Q: The target is a DNA-binding NarL/FixJ family response regulator from Duganella.

Its sequence is: MTNLPAGRGDPSLLMRLSSAPIRVLIADDHEILREGVVSVLSAAAGVEVVGQADTGEMALALFERLRPDVTILDLKMPGMGGLRALKDMLCINRKARILALTTYHGDVLAREVMEAGAAGYLIKRAMRKELLEAVTNLANGHKYISLDVAMELGQHIDSEPLSARELEVLRLVSVGKTNREIAAQMGVSEETIKSHVKTILCKTRARDRTHAVAIALRRGMLMV

The starting minibinder is: RELTEEEKREMKRMEKEFYKLLRKFRAFQSGNGDGGHDDEDDDEREELTEQFEDMFWELIDFIL

A: All structures and mutation effects here are inferred from computational predictions rather than measured.

Q: The first step makes the binder mutations Y19F, R26Y, F52Y and E53A. What do the original residues touch, and what happens?

A: Y19 hydrogen-bonds to target E31 and touches I32, while R26 forms a salt bridge with target E35. F52 covers target G36 and S39, and E53 meets target V40. The set is predicted to weaken binding greatly, and no reliable pose emerges. Losing the polar links may contribute. The starting sequence remains the working design.

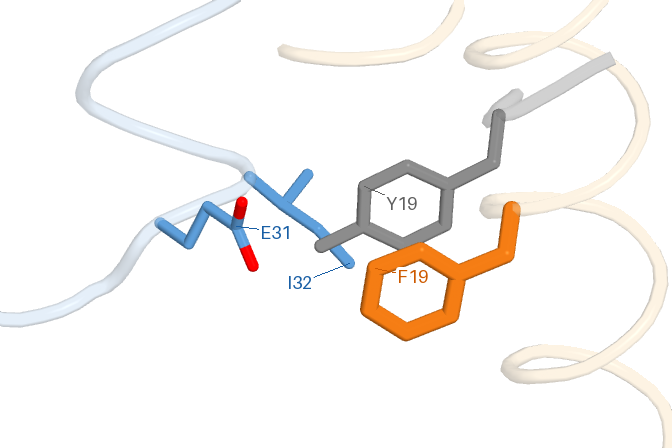
Y19F is overlaid on the earlier pose near target E31 and I32, with the old side chain gray, the new one orange and target residues blue. The close-ups each come from a single predicted structure, whose polar contacts are dashed; the description keeps to bonds found in a majority of the models.

Q: What about F52H with I60V?

A: Both sit on the binder's second helix, F52 over target G36 and S39, and I60 against target L33. The pair is computed to be highly unfavorable, leaving the binder's placement uncertain. A more polar ring and a shorter side chain probably cover this surface less well.

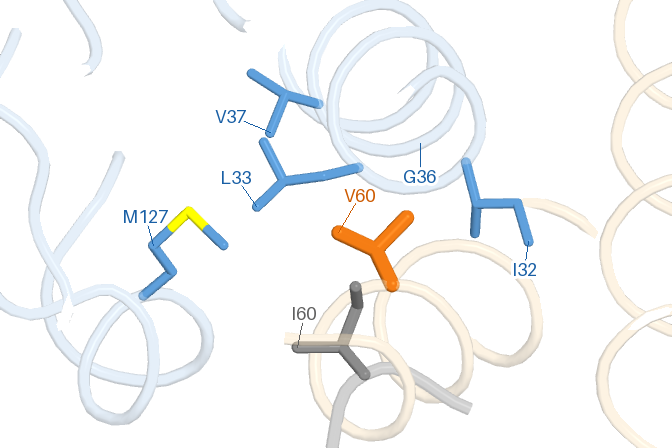
I60V is overlaid on the earlier pose near target I32, L33 and M127.

Q: How do Y19R and W57F fare?

A: Y19 contacts target E31 and I32, and W57 lies against target V40, M127 and R128. This variant is far inferior by the score and has no dependable pose. Losing the ring at binder position 19 could matter, but the two effects cannot be separated.

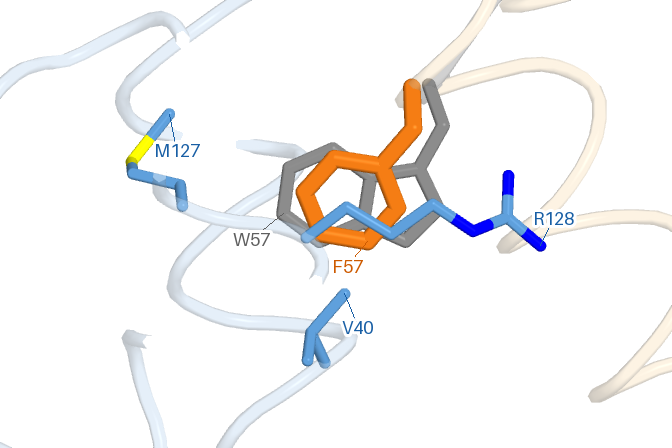
W57F is shown with target V40, M127 and R128.

Q: And F18L, F52L, D54T and L64I?

A: F18 touches target I32, F52 covers target G36 and S39, and D54 pairs with target R128. L64, in the binder's terminal loop, rests against target K124 and R125, with a backbone hydrogen bond to the latter. Together they are predicted to weaken binding sharply. The new contacts are unclear, though removing aromatic surface and a salt bridge is plausibly costly.

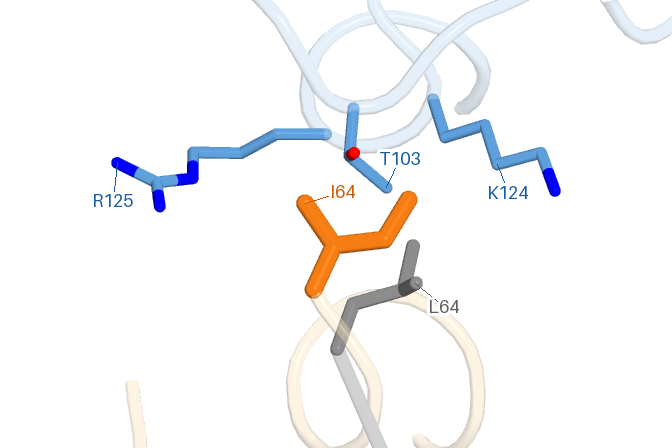
L64I appears beside target T103, K124 and R125.

Q: What happens with F52R and L59K?

A: F52 sits over target G36 and S39, and L59 leans on target I32. The change is computed to be unfavorable. The binder adopts a different pose, in which neither new residue keeps a consistent contact with the target. Positive charges likely suit this uncharged patch poorly.

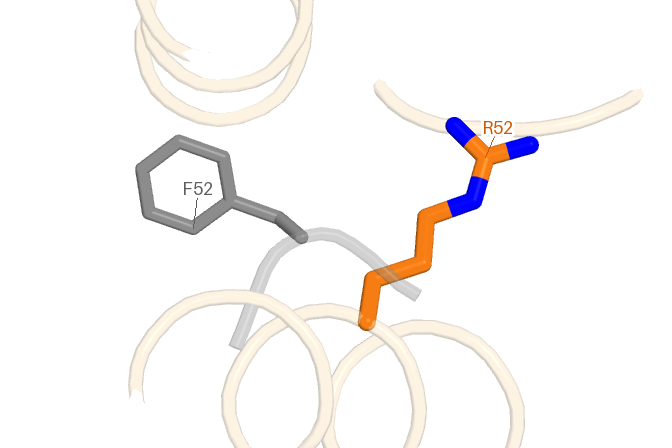
F52R is shown with the old binder overlaid on the new pose and no target residue near enough to draw.

Q: Next come Y19F, L22K, R26Q and E53Y. What is the result?

A: On the binder's first helix, Y19 bonds to target E31, while L22 and R26 meet target E35. On the second, E53 touches target V40. By the score, the variant is far inferior, and it cannot be placed with confidence. The lost hydroxyl and salt bridge may outweigh anything the lysine offers.

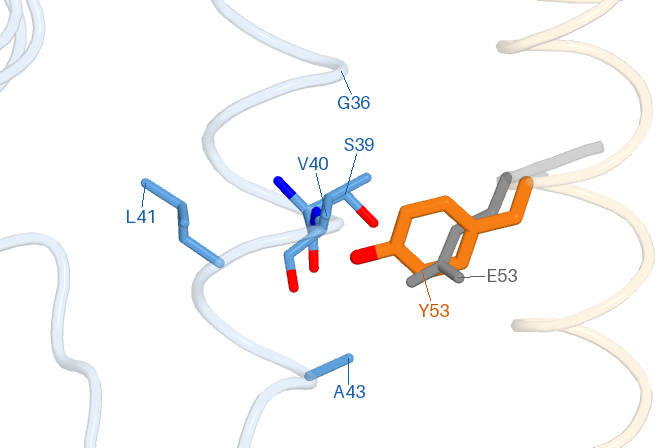
E53Y is overlaid on the earlier pose near target S39, V40 and A43.

Q: What do E15D, Y19H, L59R and L64F do?

A: Binder E15, Y19 and L59 all touch target I32, and L64 meets target K124 and R125. The combination is computed to be strongly unfavorable. No trustworthy pose results, perhaps because shorter or more polar side chains enclose target I32 poorly.

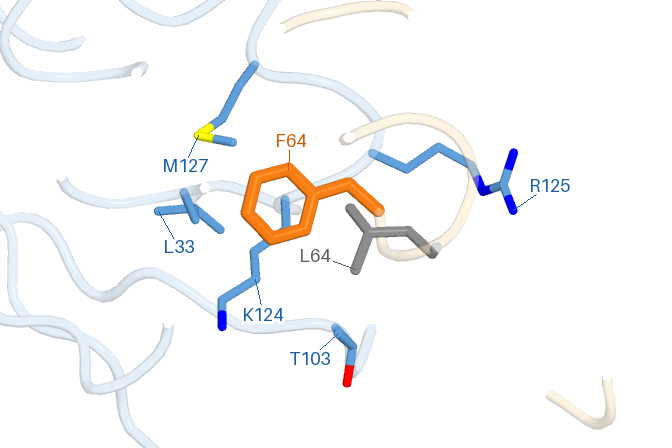
L64F is overlaid on the earlier pose near target L33, T103, K124 and R125.

Q: How about Y19F with F52Q?

A: Y19 hydrogen-bonds to target E31, and F52 lies across target G36 and S39. The pair is predicted to weaken binding substantially, with no settled arrangement. Glycine leaves a flat spot on a helix, which glutamine may cover less well than phenylalanine, though Y19F could also contribute.

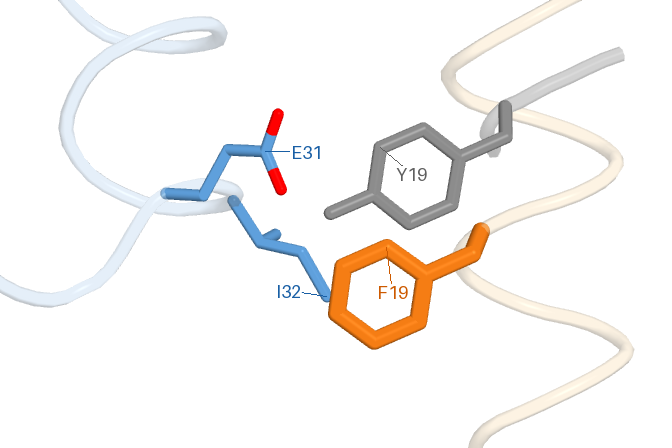
Y19F is overlaid on the earlier pose beside target E31 and I32.

Q: What follows from F25Y, F56N, I60M and L64Q?

A: F25 only grazes target S39, whereas F56 nestles among target I32, L33, G36, V37 and V40. I60 touches target L33, and L64 meets target K124 and R125. This step is far inferior by the score, and its contacts are unresolved. A small, polar asparagine in the hydrophobic center is a likely cause, although it is not tested alone.

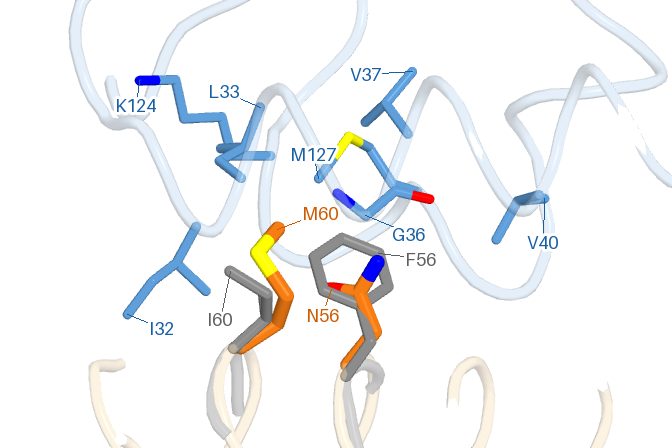
F56N and I60M are overlaid on the earlier pose near target L33, G36, V37, V40 and M127.

Q: And E15N, F18S, Y19F and D54P?

A: Binder E15, F18 and Y19 gather around target I32, and D54 forms a salt bridge with target R128. These mutations are computed to be very unfavorable, yielding no credible pose. Serine removes hydrophobic bulk, and proline may distort the second helix.

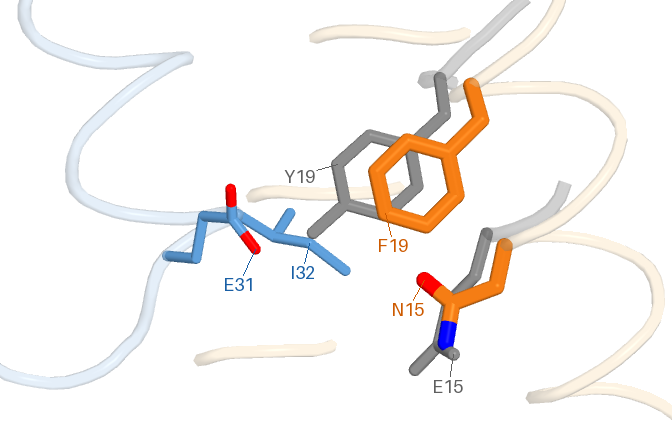
Y19F and E15N are overlaid on the earlier pose by target E31 and I32.

Q: What about just L22K and F25Y?

A: L22 rests against target E35, and F25 brushes target S39. The pair is predicted to weaken binding greatly, so the working design is still the starting one. The placement is uncertain, and the contacts do not readily explain the loss, since lysine might have paired with the glutamate.

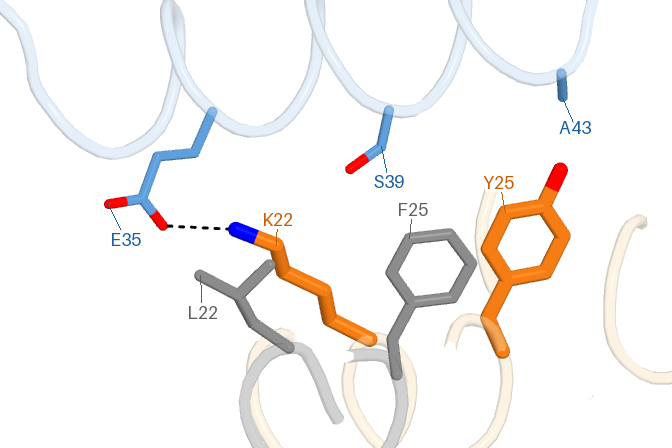
L22K and F25Y are shown with target E35, S39 and A43.

Q: How do Y19W and L64Y turn out?

A: Y19 bonds to target E31 and touches I32, while L64 lies against target K124 and R125. This pair is superior by the score and becomes the working design.

W19 gives up the hydrogen bond but spreads across target E31, I32 and E35. Y64 loses the backbone bond to target R125, hydrogen-bonds to target H30 instead, and fits against H30, L33, T103 and K124. Binder I60 also gains contact with target M127. Broader aromatic coverage probably helps, though neither mutation can take the credit alone.

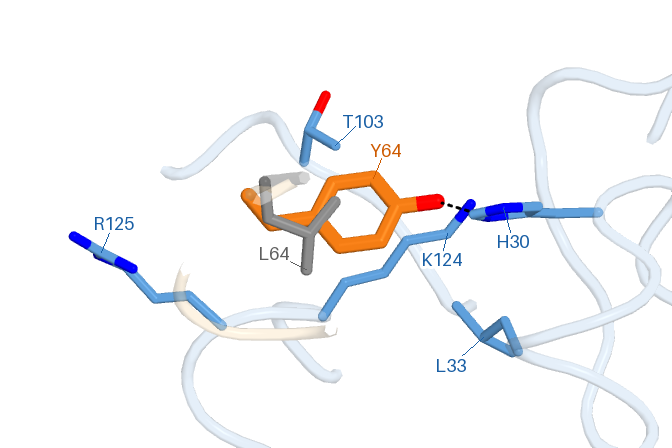
L64Y is shown among target H30, L33, T103, K124 and R125.

Q: With W19 and Y64 carried forward, what do R26F, F56Y, I60R and D61N do?

A: R26 pairs with target E35, and F56 sits among target L33, G36, V37 and V40. I60 touches target L33 and M127, and D61 just reaches target R125. The set is computed to be highly unfavorable and lacks a reliable pose. Burying a hydroxyl and a charge in a nonpolar patch may be costly, as may losing the salt bridge.

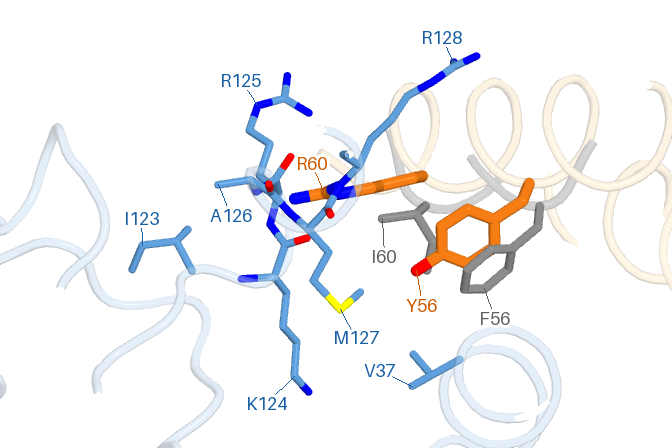
F56Y and I60R are overlaid on the earlier pose near target V37, K124, R125 and M127.

Q: What about F25V, R26N, Q29E and F56V?

A: F25 now rests on target S39, R26 pairs with target E35, and Q29 skims target S42. F56 fills the patch around target V37. The result is far inferior by the score, with no clear binding geometry. Valine is hydrophobic but may be too short to replace either ring.

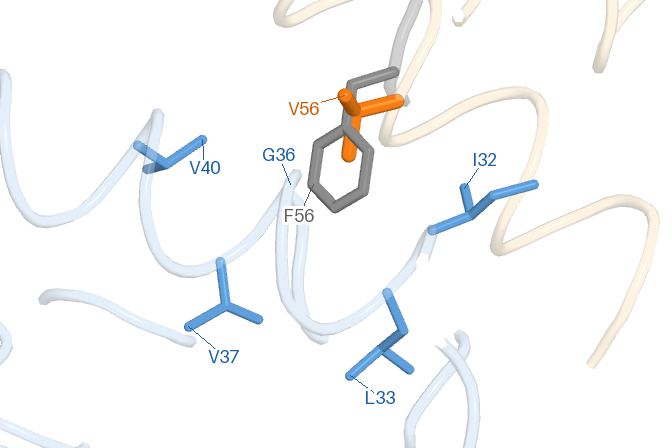
F56V appears with target I32, L33, G36, V37 and V40.

Q: And F18W with F56S?

A: F18 touches target I32 and G36, while F56 contacts target L33, G36, V37 and V40. These mutations are predicted to weaken binding severely, and the pose is unresolved. Serine probably leaves the central patch uncovered, though the bulkier tryptophan could also fit badly.

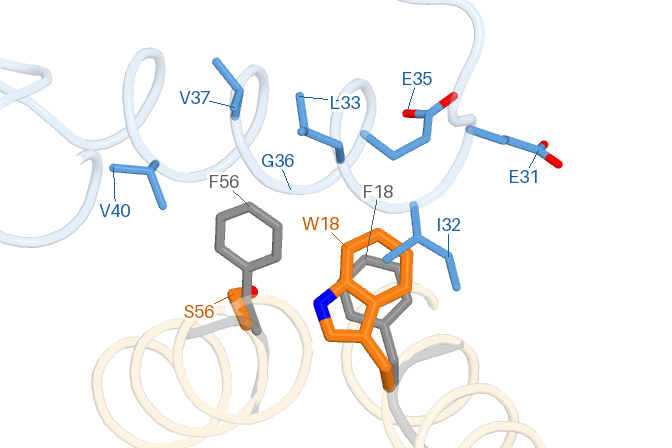
F18W and F56S are overlaid on the earlier pose near target I32, L33, G36, V37 and V40.

Q: What happens with W19R and W57V?

A: W19 spans target E31, I32 and E35, and W57 meets target V40, M127 and R128. Replacing both is computed to be strongly unfavorable, so the working design stands. No dependable pose emerges. Any attraction between arginine and the target's glutamates seems insufficient to offset the lost rings.

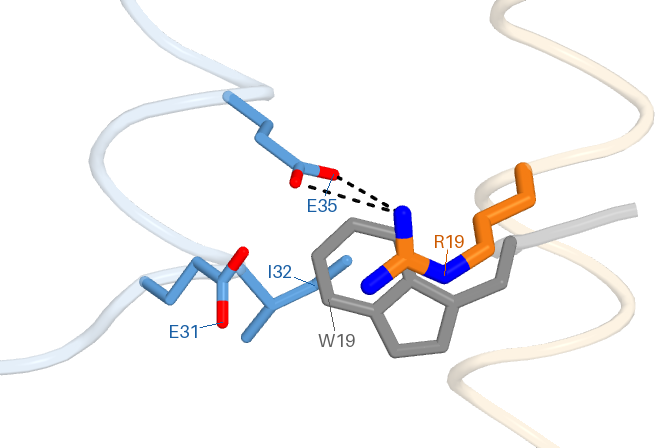
W19R is shown beside target E31, I32 and E35.

Q: How do W57F, E58T, I60M and D61E fare?

A: All lie on the binder's second helix. W57 touches target V40, M127 and R128, and E58 has no lasting contact. I60 meets target L33 and M127, and D61 grazes target R125. The set is predicted to strengthen binding and joins the working design.

F57 and M60 keep their predecessors' partners. T58 hydrogen-bonds to target R128, E61 forms a salt bridge with it, and binder F56 gains contact with target M127. Fuller engagement of that arginine, helped by glutamate's longer reach, is a plausible reason, but no mutation is isolated. W57F and I60M each appear in an earlier unfavorable set, so the surrounding sequence evidently matters.

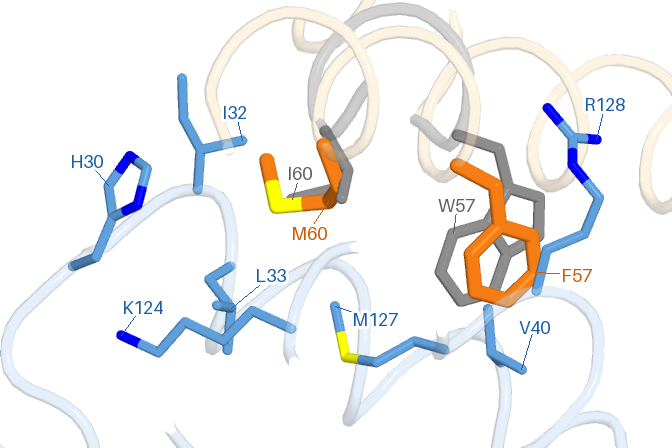
W57F and I60M are shown with target L33, V40, M127 and R128.

Q: Which design is best overall?

A: The one carrying Y19W, W57F, E58T, I60M, D61E and L64Y. It is far superior to the start by the score, and its interface is predicted with confidence.

Its sequence is: RELTEEEKREMKRMEKEFWKLLRKFRAFQSGNGDGGHDDEDDDEREELTEQFEDMFFTLMEFIY

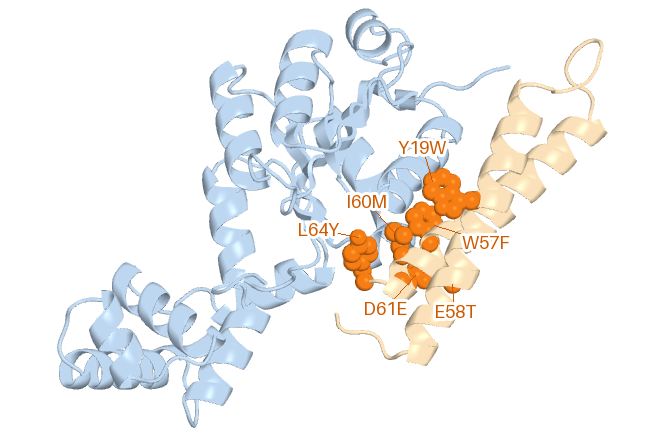
The final complex shows the target in pale blue and the binder in pale orange, with side chains that differ from the start as orange spheres.

Q: What does this target want from a binder?

A: The predictions favor hydrophobic cover for the target helix running through I32 and V40, and for nearby M127. Binder F56 sits at the center, with an aromatic ring at 57 and methionine or isoleucine at 60. Binder E15, F18, W19 and L59 enclose target I32, while F25 and F52 cover target S39.

Around that core, they favor matched polar partners: binder R26 for target E35, binder D54, T58 and E61 for target R128, and a tyrosine at binder position 64 that can both pack and hydrogen-bond to target H30.

Every step combines mutations, so lessons about single positions remain inferences. Still, the predictions argue against making binder F56 smaller or more polar, replacing F52 or R26, and putting positive charges at binder positions 19, 22, 59 or 60.